The target is a peroxide stress response regulator of the Fur family of transcriptional regulators, from Bacillota. Its binding site spans helices, strands and loops, mixing charged side chains with hydrophobic patches.

Target sequence: MTKTRYSKQRELIYENLKARCDHPTAEIIYTELKKDNPSLSLGTVYRNLNFLADAKMIRKLDVGQTIVHFDADLSAHHHFICNECQQVYDIFYNDEIISNDAQRQTDHRIEKTDLVFSGTCKNCLKN

The binder is a 125-residue nanobody, which starts as: DVQLVESGGGLVQPGGSLRLSCAASGRTFSNLIMGWFRQAPGKEREFVVAIFPLGVTLDAVSLEGRFTISRDNAKNTVYLQINSLRPEDTAVYYCASIKMTDSPDPDFDFTVNYWGQGTLVTVSS

This is the structural model for those sequences.
Amino acid sequence: MTKTRYSKQRELIYENLKARCDHPTAEIIYTELKKDNPSLSLGTVYRNLNFLADAKMIRKLDVGQTIVHFDADLSAHHHFICNECQQVYDIFYNDEIISNDAQRQTDHRIEKTDLVFSGTCKNCLKN
Amino acid sequence: DVQLVESGGGLVQPGGSLRLSCAASGRTFSNLIMGWFRQAPGKEREFVVAIFPLGVTLDAVSLEGRFTISRDNAKNTVYLQINSLRPEDTAVYYCASIKMTDSPDPDFDFTVNYWGQGTLVTVSS
Repeated sequence: MTKTRYSKQRELIYENLKARCDHPTAEIIYTELKKDNPSLSLGTVYRNLNFLADAKMIRKLDVGQTIVHFDADLSAHHHFICNECQQVYDIFYNDEIISNDAQRQTDHRIEKTDLVFSGTCKNCLKN
Repeated sequence: DVQLVESGGGLVQPGGSLRLSCAASGRTFSNLIMGWFRQAPGKEREFVVAIFPLGVTLDAVSLEGRFTISRDNAKNTVYLQINSLRPEDTAVYYCASIKMTDSPDPDFDFTVNYWGQGTLVTVSS
């Protein structure tokens, strides 16, 4: 694989991830992109997602679920993980009160707060 | 906690075929990456094949496509079809639930969440 071809596949993967809010897995991105890119491999998708995460262009959401999810939205927000279906959702929650309370209980300087909630999502509750 | 129970091992002739089964219990099977590993006598356990929730598969390149994984989510079962069996395929075969790591190469470094107890396949020489 040439350097130019590798960079083009990375752009394709990055643009797919930027266009969505559903926190896909690498398999989901691969399955969508393979339709128009028959030479694309799942390994290539994973390598490029990890490269983008290492470069801080996307977030890798590995917070206790069995399969890693990805998010191109770098804005401050929190996540919910469904224990039934493993889907990852955004939670837009103002953590200021919780973060300030935690800061009063430690000599460390808190610079970032990432909250992860887990339970049963609205779709799984309909069952 | 997931429990994995393999079955279907046995003695086979070279060139024959065998189908292994792995029954899973304890959690939502359809959201797991499932895989098969094997361990020949005196050797390290090695990756054979994996299947993702949407049905995408990854095979160890050295096995030349002779190993086919499938899953039946209604039965919480993963299958391994082994064709054109060779004496070097003699091993204990382990079903596994896999967490994907930072090494998504075809010769993947996998973190295994749960192992089965294994089923022996013997190919006569």

Numbering runs sequentially along each chain rather than by an antibody scheme. All structures and binding effects here are computed, not measured.

Initially, the binder's CDR2 hydrogen-bonds to target Glu27 through the backbones of Leu54, Gly55 and Val56. CDR1 meets target Ile67, Cys85 and Gln86. CDR3 rests against target Gly43 and Tyr46, while its Lys99 and Asp105 form salt bridges with target Asp62 and Arg47, respectively. Each trial edits the incumbent, the best design so far.

Trial 1 combines R27K, L54E and I98L, and predicted affinity falls sharply. In the incumbent, Arg27 in CDR1 and Ile98 in CDR3 only graze the target, whereas Leu54 lies against target Glu27 and Ile28. The variant cannot be placed reliably. Repulsion between the new glutamate and target Glu27 is plausible, though no edit is isolated.

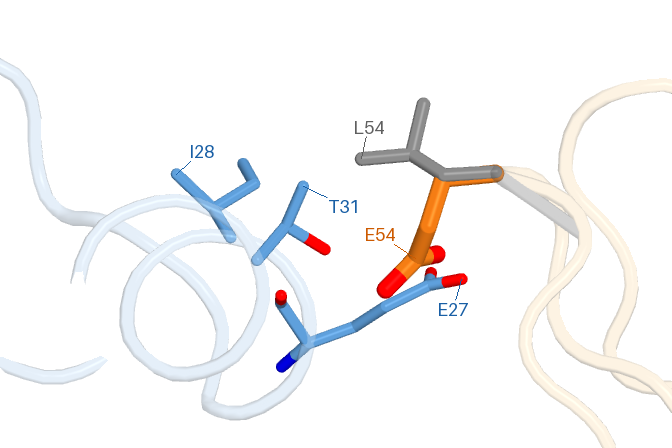
L54E is overlaid on the incumbent's pose, with the old side chain gray, the new one orange, and target Glu27, Ile28 and Thr31 blue. In every panel, a dashed line is a polar contact in that particular model; a bond that most other predictions lack is treated as absent in the text.

In trial 2, R27D with F52Y is predicted to diminish binding. The binder's Phe52, in CDR2, sits against target Glu27, Leu42 and Tyr46. Tyrosine adds a hydroxyl that may fit poorly there, while aspartate reverses a charge in CDR1. Without a dependable pose, either could be responsible.

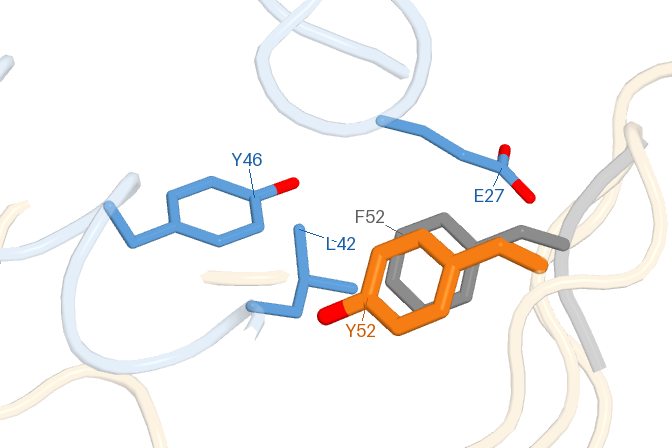
F52Y is shown with target Glu27, Leu42 and Tyr46.

Trial 3, D102G alone, leaves predicted affinity about level. This CDR3 position only brushes target Asn50 as either aspartate or glycine, suggesting that the carboxylate contributes little. The edit is not kept.

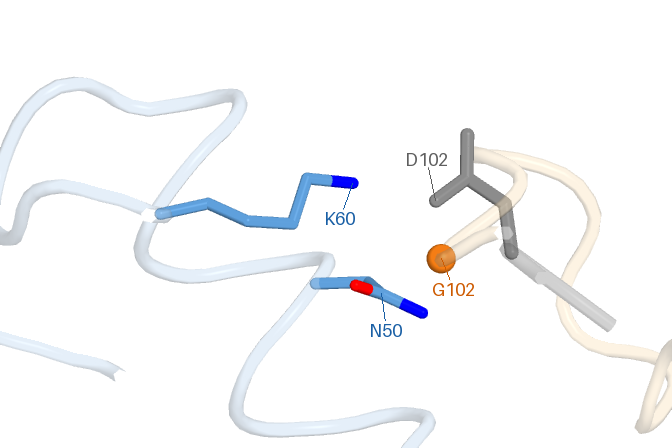
D102G is shown near target Asn50 and Lys60.

Trial 4 pairs K99N with P104I, and predicted affinity falls. Asparagine lacks the charge that pairs the binder's Lys99 with target Asp62. Isoleucine replaces a proline that rests on target Gly43 and Tyr46 and may help shape CDR3. Either loss could matter, but the variant's placement is uncertain.

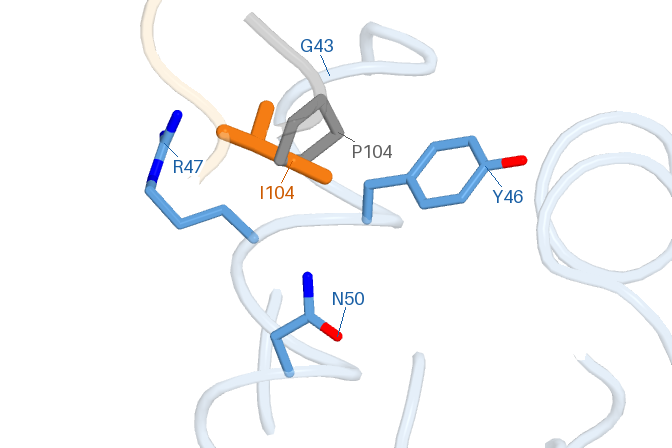
P104I is shown with target Gly43, Tyr46, Arg47 and Asn50.

L58K and K99G, in trial 5, are predicted to diminish binding. The binder's Leu58, in CDR2, has no stable target contact, while glycine at 99 removes the salt bridge to target Asp62 and may loosen CDR3. That makes K99G the likelier cause, although no reliable pose supports the inference.

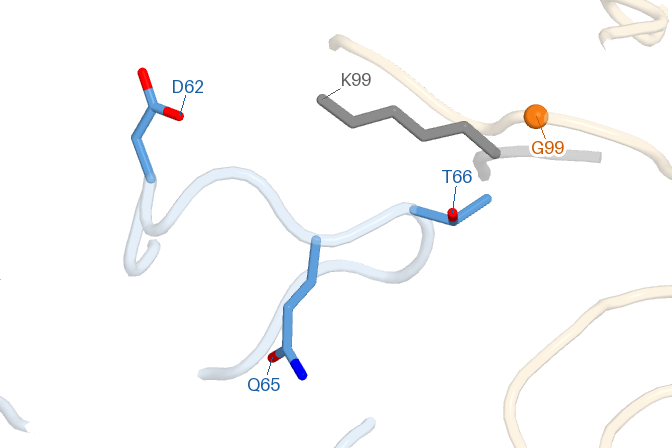
K99G is shown with target Asp62, Gln65 and Thr66.

With T111E in trial 6, predicted affinity holds steady, and the incumbent stays. Neither side chain at this CDR3 position consistently reaches the target. Elsewhere, the binder's Met100 gains a backbone-to-backbone hydrogen bond with target Thr66, and its Lys99 loses the salt bridge. That bridge therefore seems dispensable, at least when another contact appears.

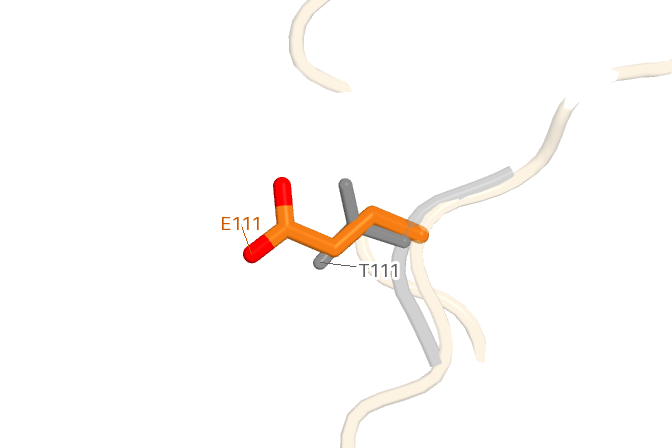
T111E is shown with no target residue close enough to draw.

Trial 7 makes I33Y and F52H, and predicted affinity falls steeply. The incumbent's Ile33, in CDR1, contacts target Ile67, and its Phe52 meets the patch around target Leu42 and Tyr46. The variant has no convincing pose. Tyrosine may crowd the first contact, or histidine may be too polar for the second.

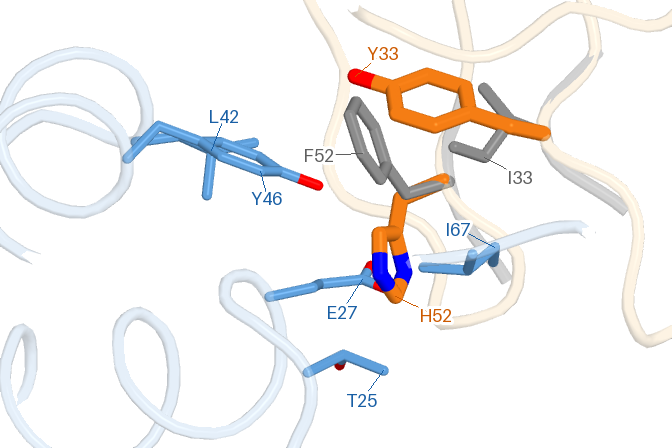
F52H and I33Y are overlaid on the incumbent's pose beside target Thr25, Glu27, Leu42, Tyr46 and Ile67.

In trial 8, L54S with K99D is predicted to diminish binding greatly. Serine offers less surface than leucine to target Glu27 and Ile28, and aspartate would put a like charge beside target Asp62. Both are plausible penalties, but the new contacts cannot be modelled with confidence.

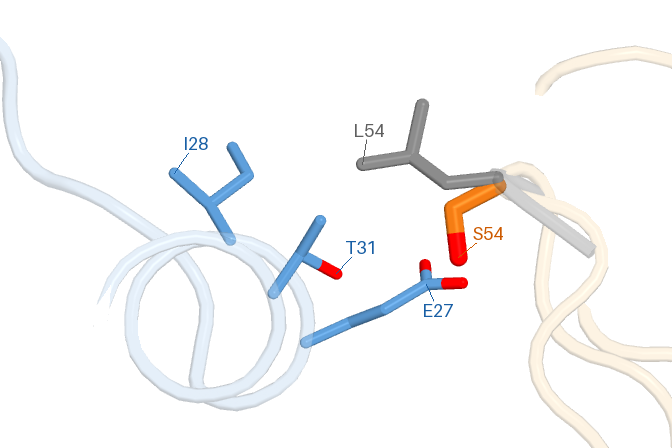
L54S is overlaid on the incumbent's pose beside target Glu27, Ile28 and Thr31.

Trial 9, R27Y, makes little difference to predicted affinity and is not retained. The arginine's faint touch on target Gln86 disappears, while the binder's Phe108 gains contact with target Gly43. Binder position 27 apparently needs no positive charge in this design.

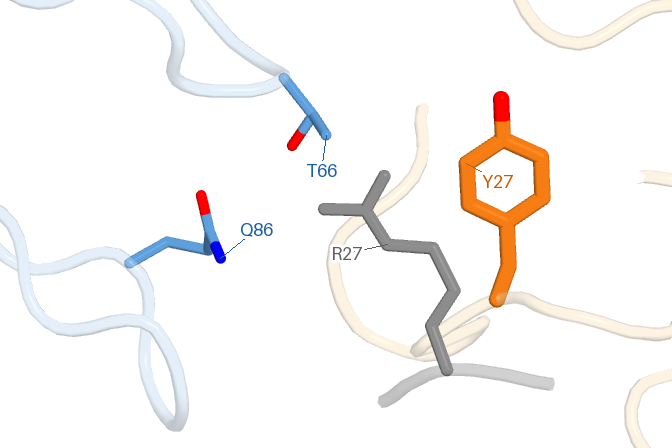
R27Y is shown near target Thr66 and Gln86.

Trial 10 brings K99L and D102N, and predicted affinity falls. Leucine keeps hydrocarbon bulk but cannot pair with target Asp62, and the variant finds no clear pose. Since binder position 102 tolerates glycine, suspicion rests mainly on losing the lysine. The starting design remains the incumbent.

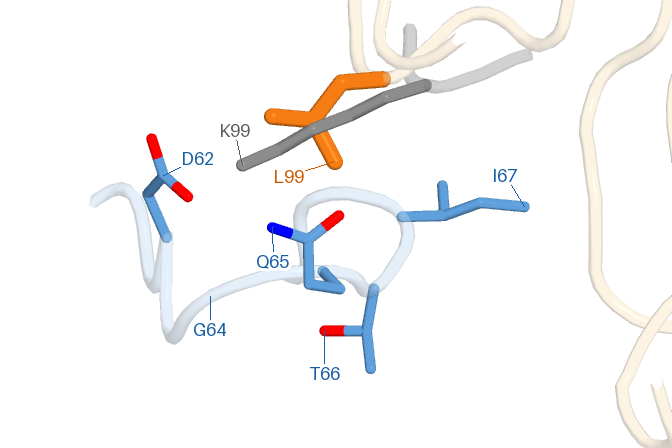
K99L is shown with target Asp62, Gly64, Gln65, Thr66 and Ile67.

Trial 11 combines L32M, T101I and D102G, and predicted affinity rises sharply. All three edits carry forward. In CDR3, Thr101 has no stable contact, but Ile101 lies against target Tyr46 and hydrogen-bonds through its backbone to target Asn50. The binder's Gly102 still only brushes that asparagine, and position 32 in CDR1 loses its faint touch on target Thr66.

The surrounding interface shifts too. Target Val68 gains a backbone-to-backbone hydrogen bond with binder Lys99 and contact with binder Met100, and target Leu42 meets binder Val56. Target Tyr46 loses the binder's Met100 and Pro104, and target Ile28 loses its Leu54 partner. A hydrophobic isoleucine against the tyrosine is an attractive explanation, especially as D102G alone is neutral, but the edits may cooperate.

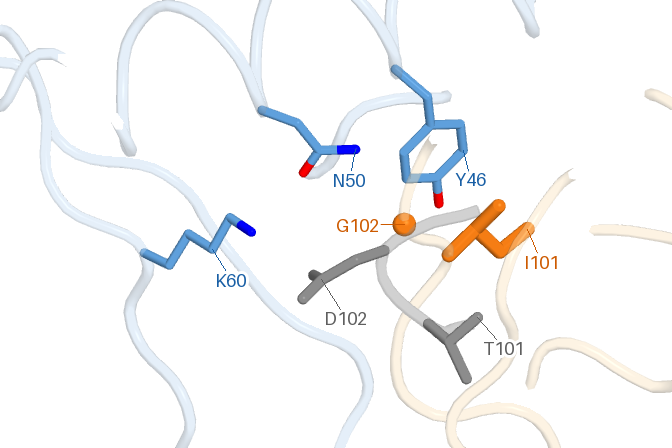
T101I and D102G are shown with target Tyr46, Asn50 and Lys60.

L54I, in trial 12, is predicted to diminish binding. Isoleucine touches target Glu27 and Thr31, but the backbone hydrogen bonds from binder positions 54 to 56 to that glutamate vanish, as does binder Val56's contact with target Leu42. New contacts with target Asp62 and Thr66 apparently do not compensate. Isoleucine branches closer to the backbone than leucine, which may disturb the shape of CDR2.

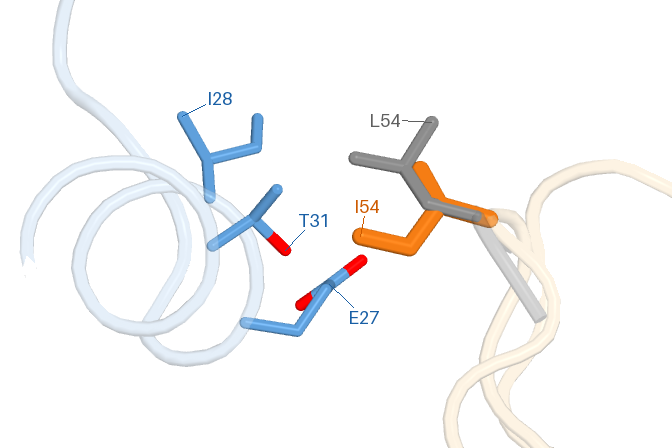
L54I is shown with target Glu27, Ile28 and Thr31.

With L54Y in trial 13, predicted affinity falls steeply. The incumbent's leucine meets target Glu27 through both packing and a backbone hydrogen bond, whereas the variant has no trustworthy pose. The aromatic ring may be too bulky for that arrangement. Leucine stays.

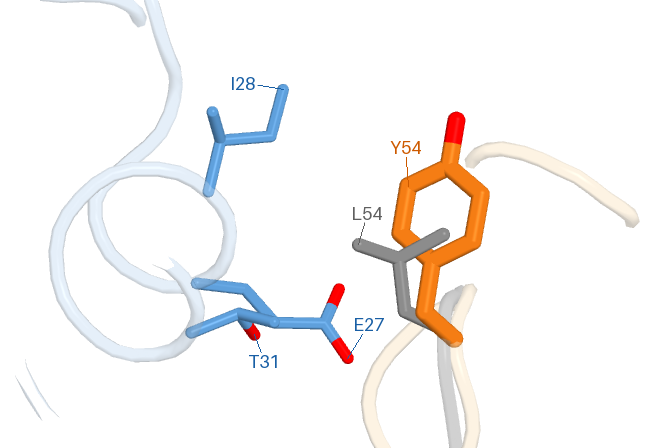
L54Y is overlaid on the incumbent's pose beside target Glu27, Ile28 and Thr31.

Trial 14, M100H, is predicted to boost binding and gives a new incumbent. Histidine keeps this CDR3 position's contacts with target Lys60 and Val68, adds packing against target Tyr46, and hydrogen-bonds to target Asn50, although binder Val56 loses target Leu42. A ring with polar nitrogens probably suits this mixed surface because it can both pack and hydrogen-bond.

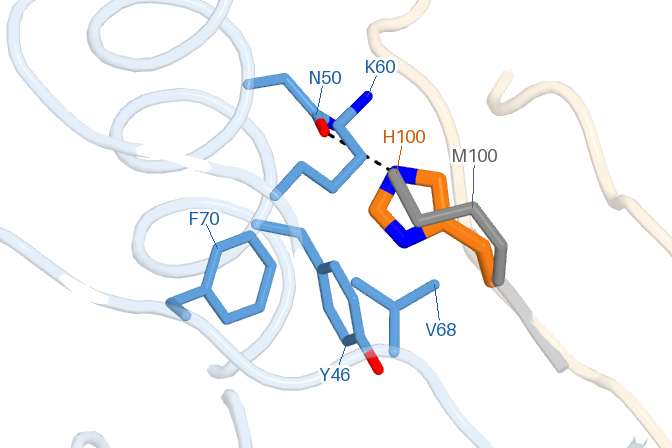
M100H is shown with target Tyr46, Asn50, Lys60, Val68 and Phe70.

Trial 15 pairs F52G with N113T, and predicted affinity rises, so both are kept. Glycine gives up the phenylalanine's packing against target Glu27, Leu42 and Tyr46, leaving a faint touch on the glutamate. In CDR3, threonine loses the asparagine's packing and hydrogen bond with target Gln65. Binder Tyr114 also leaves that glutamine, and binder Lys99 loses a hydrogen bond to target Gly64.

In exchange, the binder's Asn31 and Met32 engage target Thr66, and its Leu54 regains target Ile28. Removing the ring may let the loops settle differently, but the contacts do not clearly explain the gain, and neither edit can be credited alone.

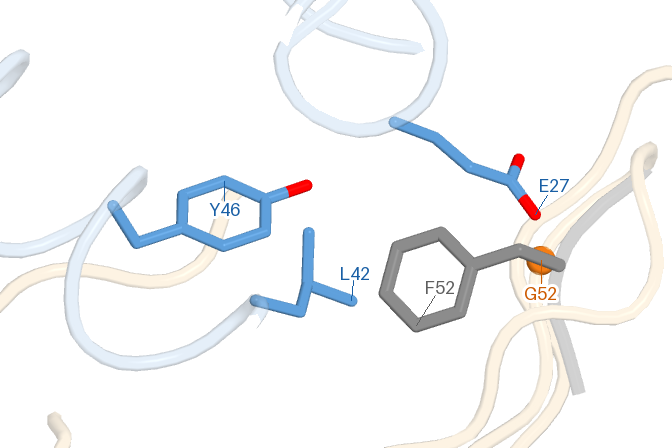
F52G is shown with target Glu27, Leu42 and Tyr46.

The best design overall carries L32M, F52G, M100H, T101I, D102G and N113T. Its predicted affinity is far above that of the start, and its interface is modelled with confidence.

Final sequence: DVQLVESGGGLVQPGGSLRLSCAASGRTFSNMIMGWFRQAPGKEREFVVAIGPLGVTLDAVSLEGRFTISRDNAKNTVYLQINSLRPEDTAVYYCASIKHIGSPDPDFDFTVTYWGQGTLVTVSS

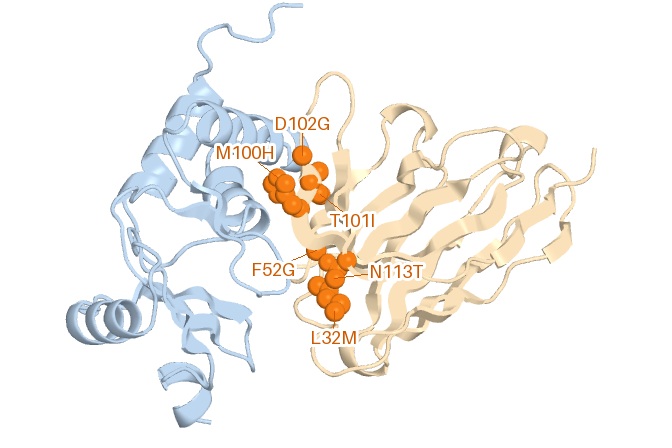
The final complex shows the target in pale blue and the binder in pale orange, with side chains that differ from the start as orange spheres.

For this target, the predictions favor a CDR2 whose backbone at positions 54 to 56 hydrogen-bonds to target Glu27, with leucine at 54. In CDR3, they favor a hydrogen-bonding ring at 100 and, less certainly, a hydrophobic side chain at 101, both facing target Tyr46 and Asn50. Complementary charges flank these contacts, with binder Lys99 opposite target Asp62 and binder Asp105 opposite target Arg47. The binder's nonpolar Ile33 and Pro53 cover target Ile67, and its Ser103, Pro106 and Phe108 gather around target Arg47, though none of these is tested alone.

The predictions argue against isoleucine or tyrosine at binder position 54. On the weaker evidence of combined edits, they also disfavor acidic or small polar residues there, any tested replacement of Lys99, tyrosine at 33, and polar aromatic rings at 52. Binder position 52 need not be large, since the best design has glycine there.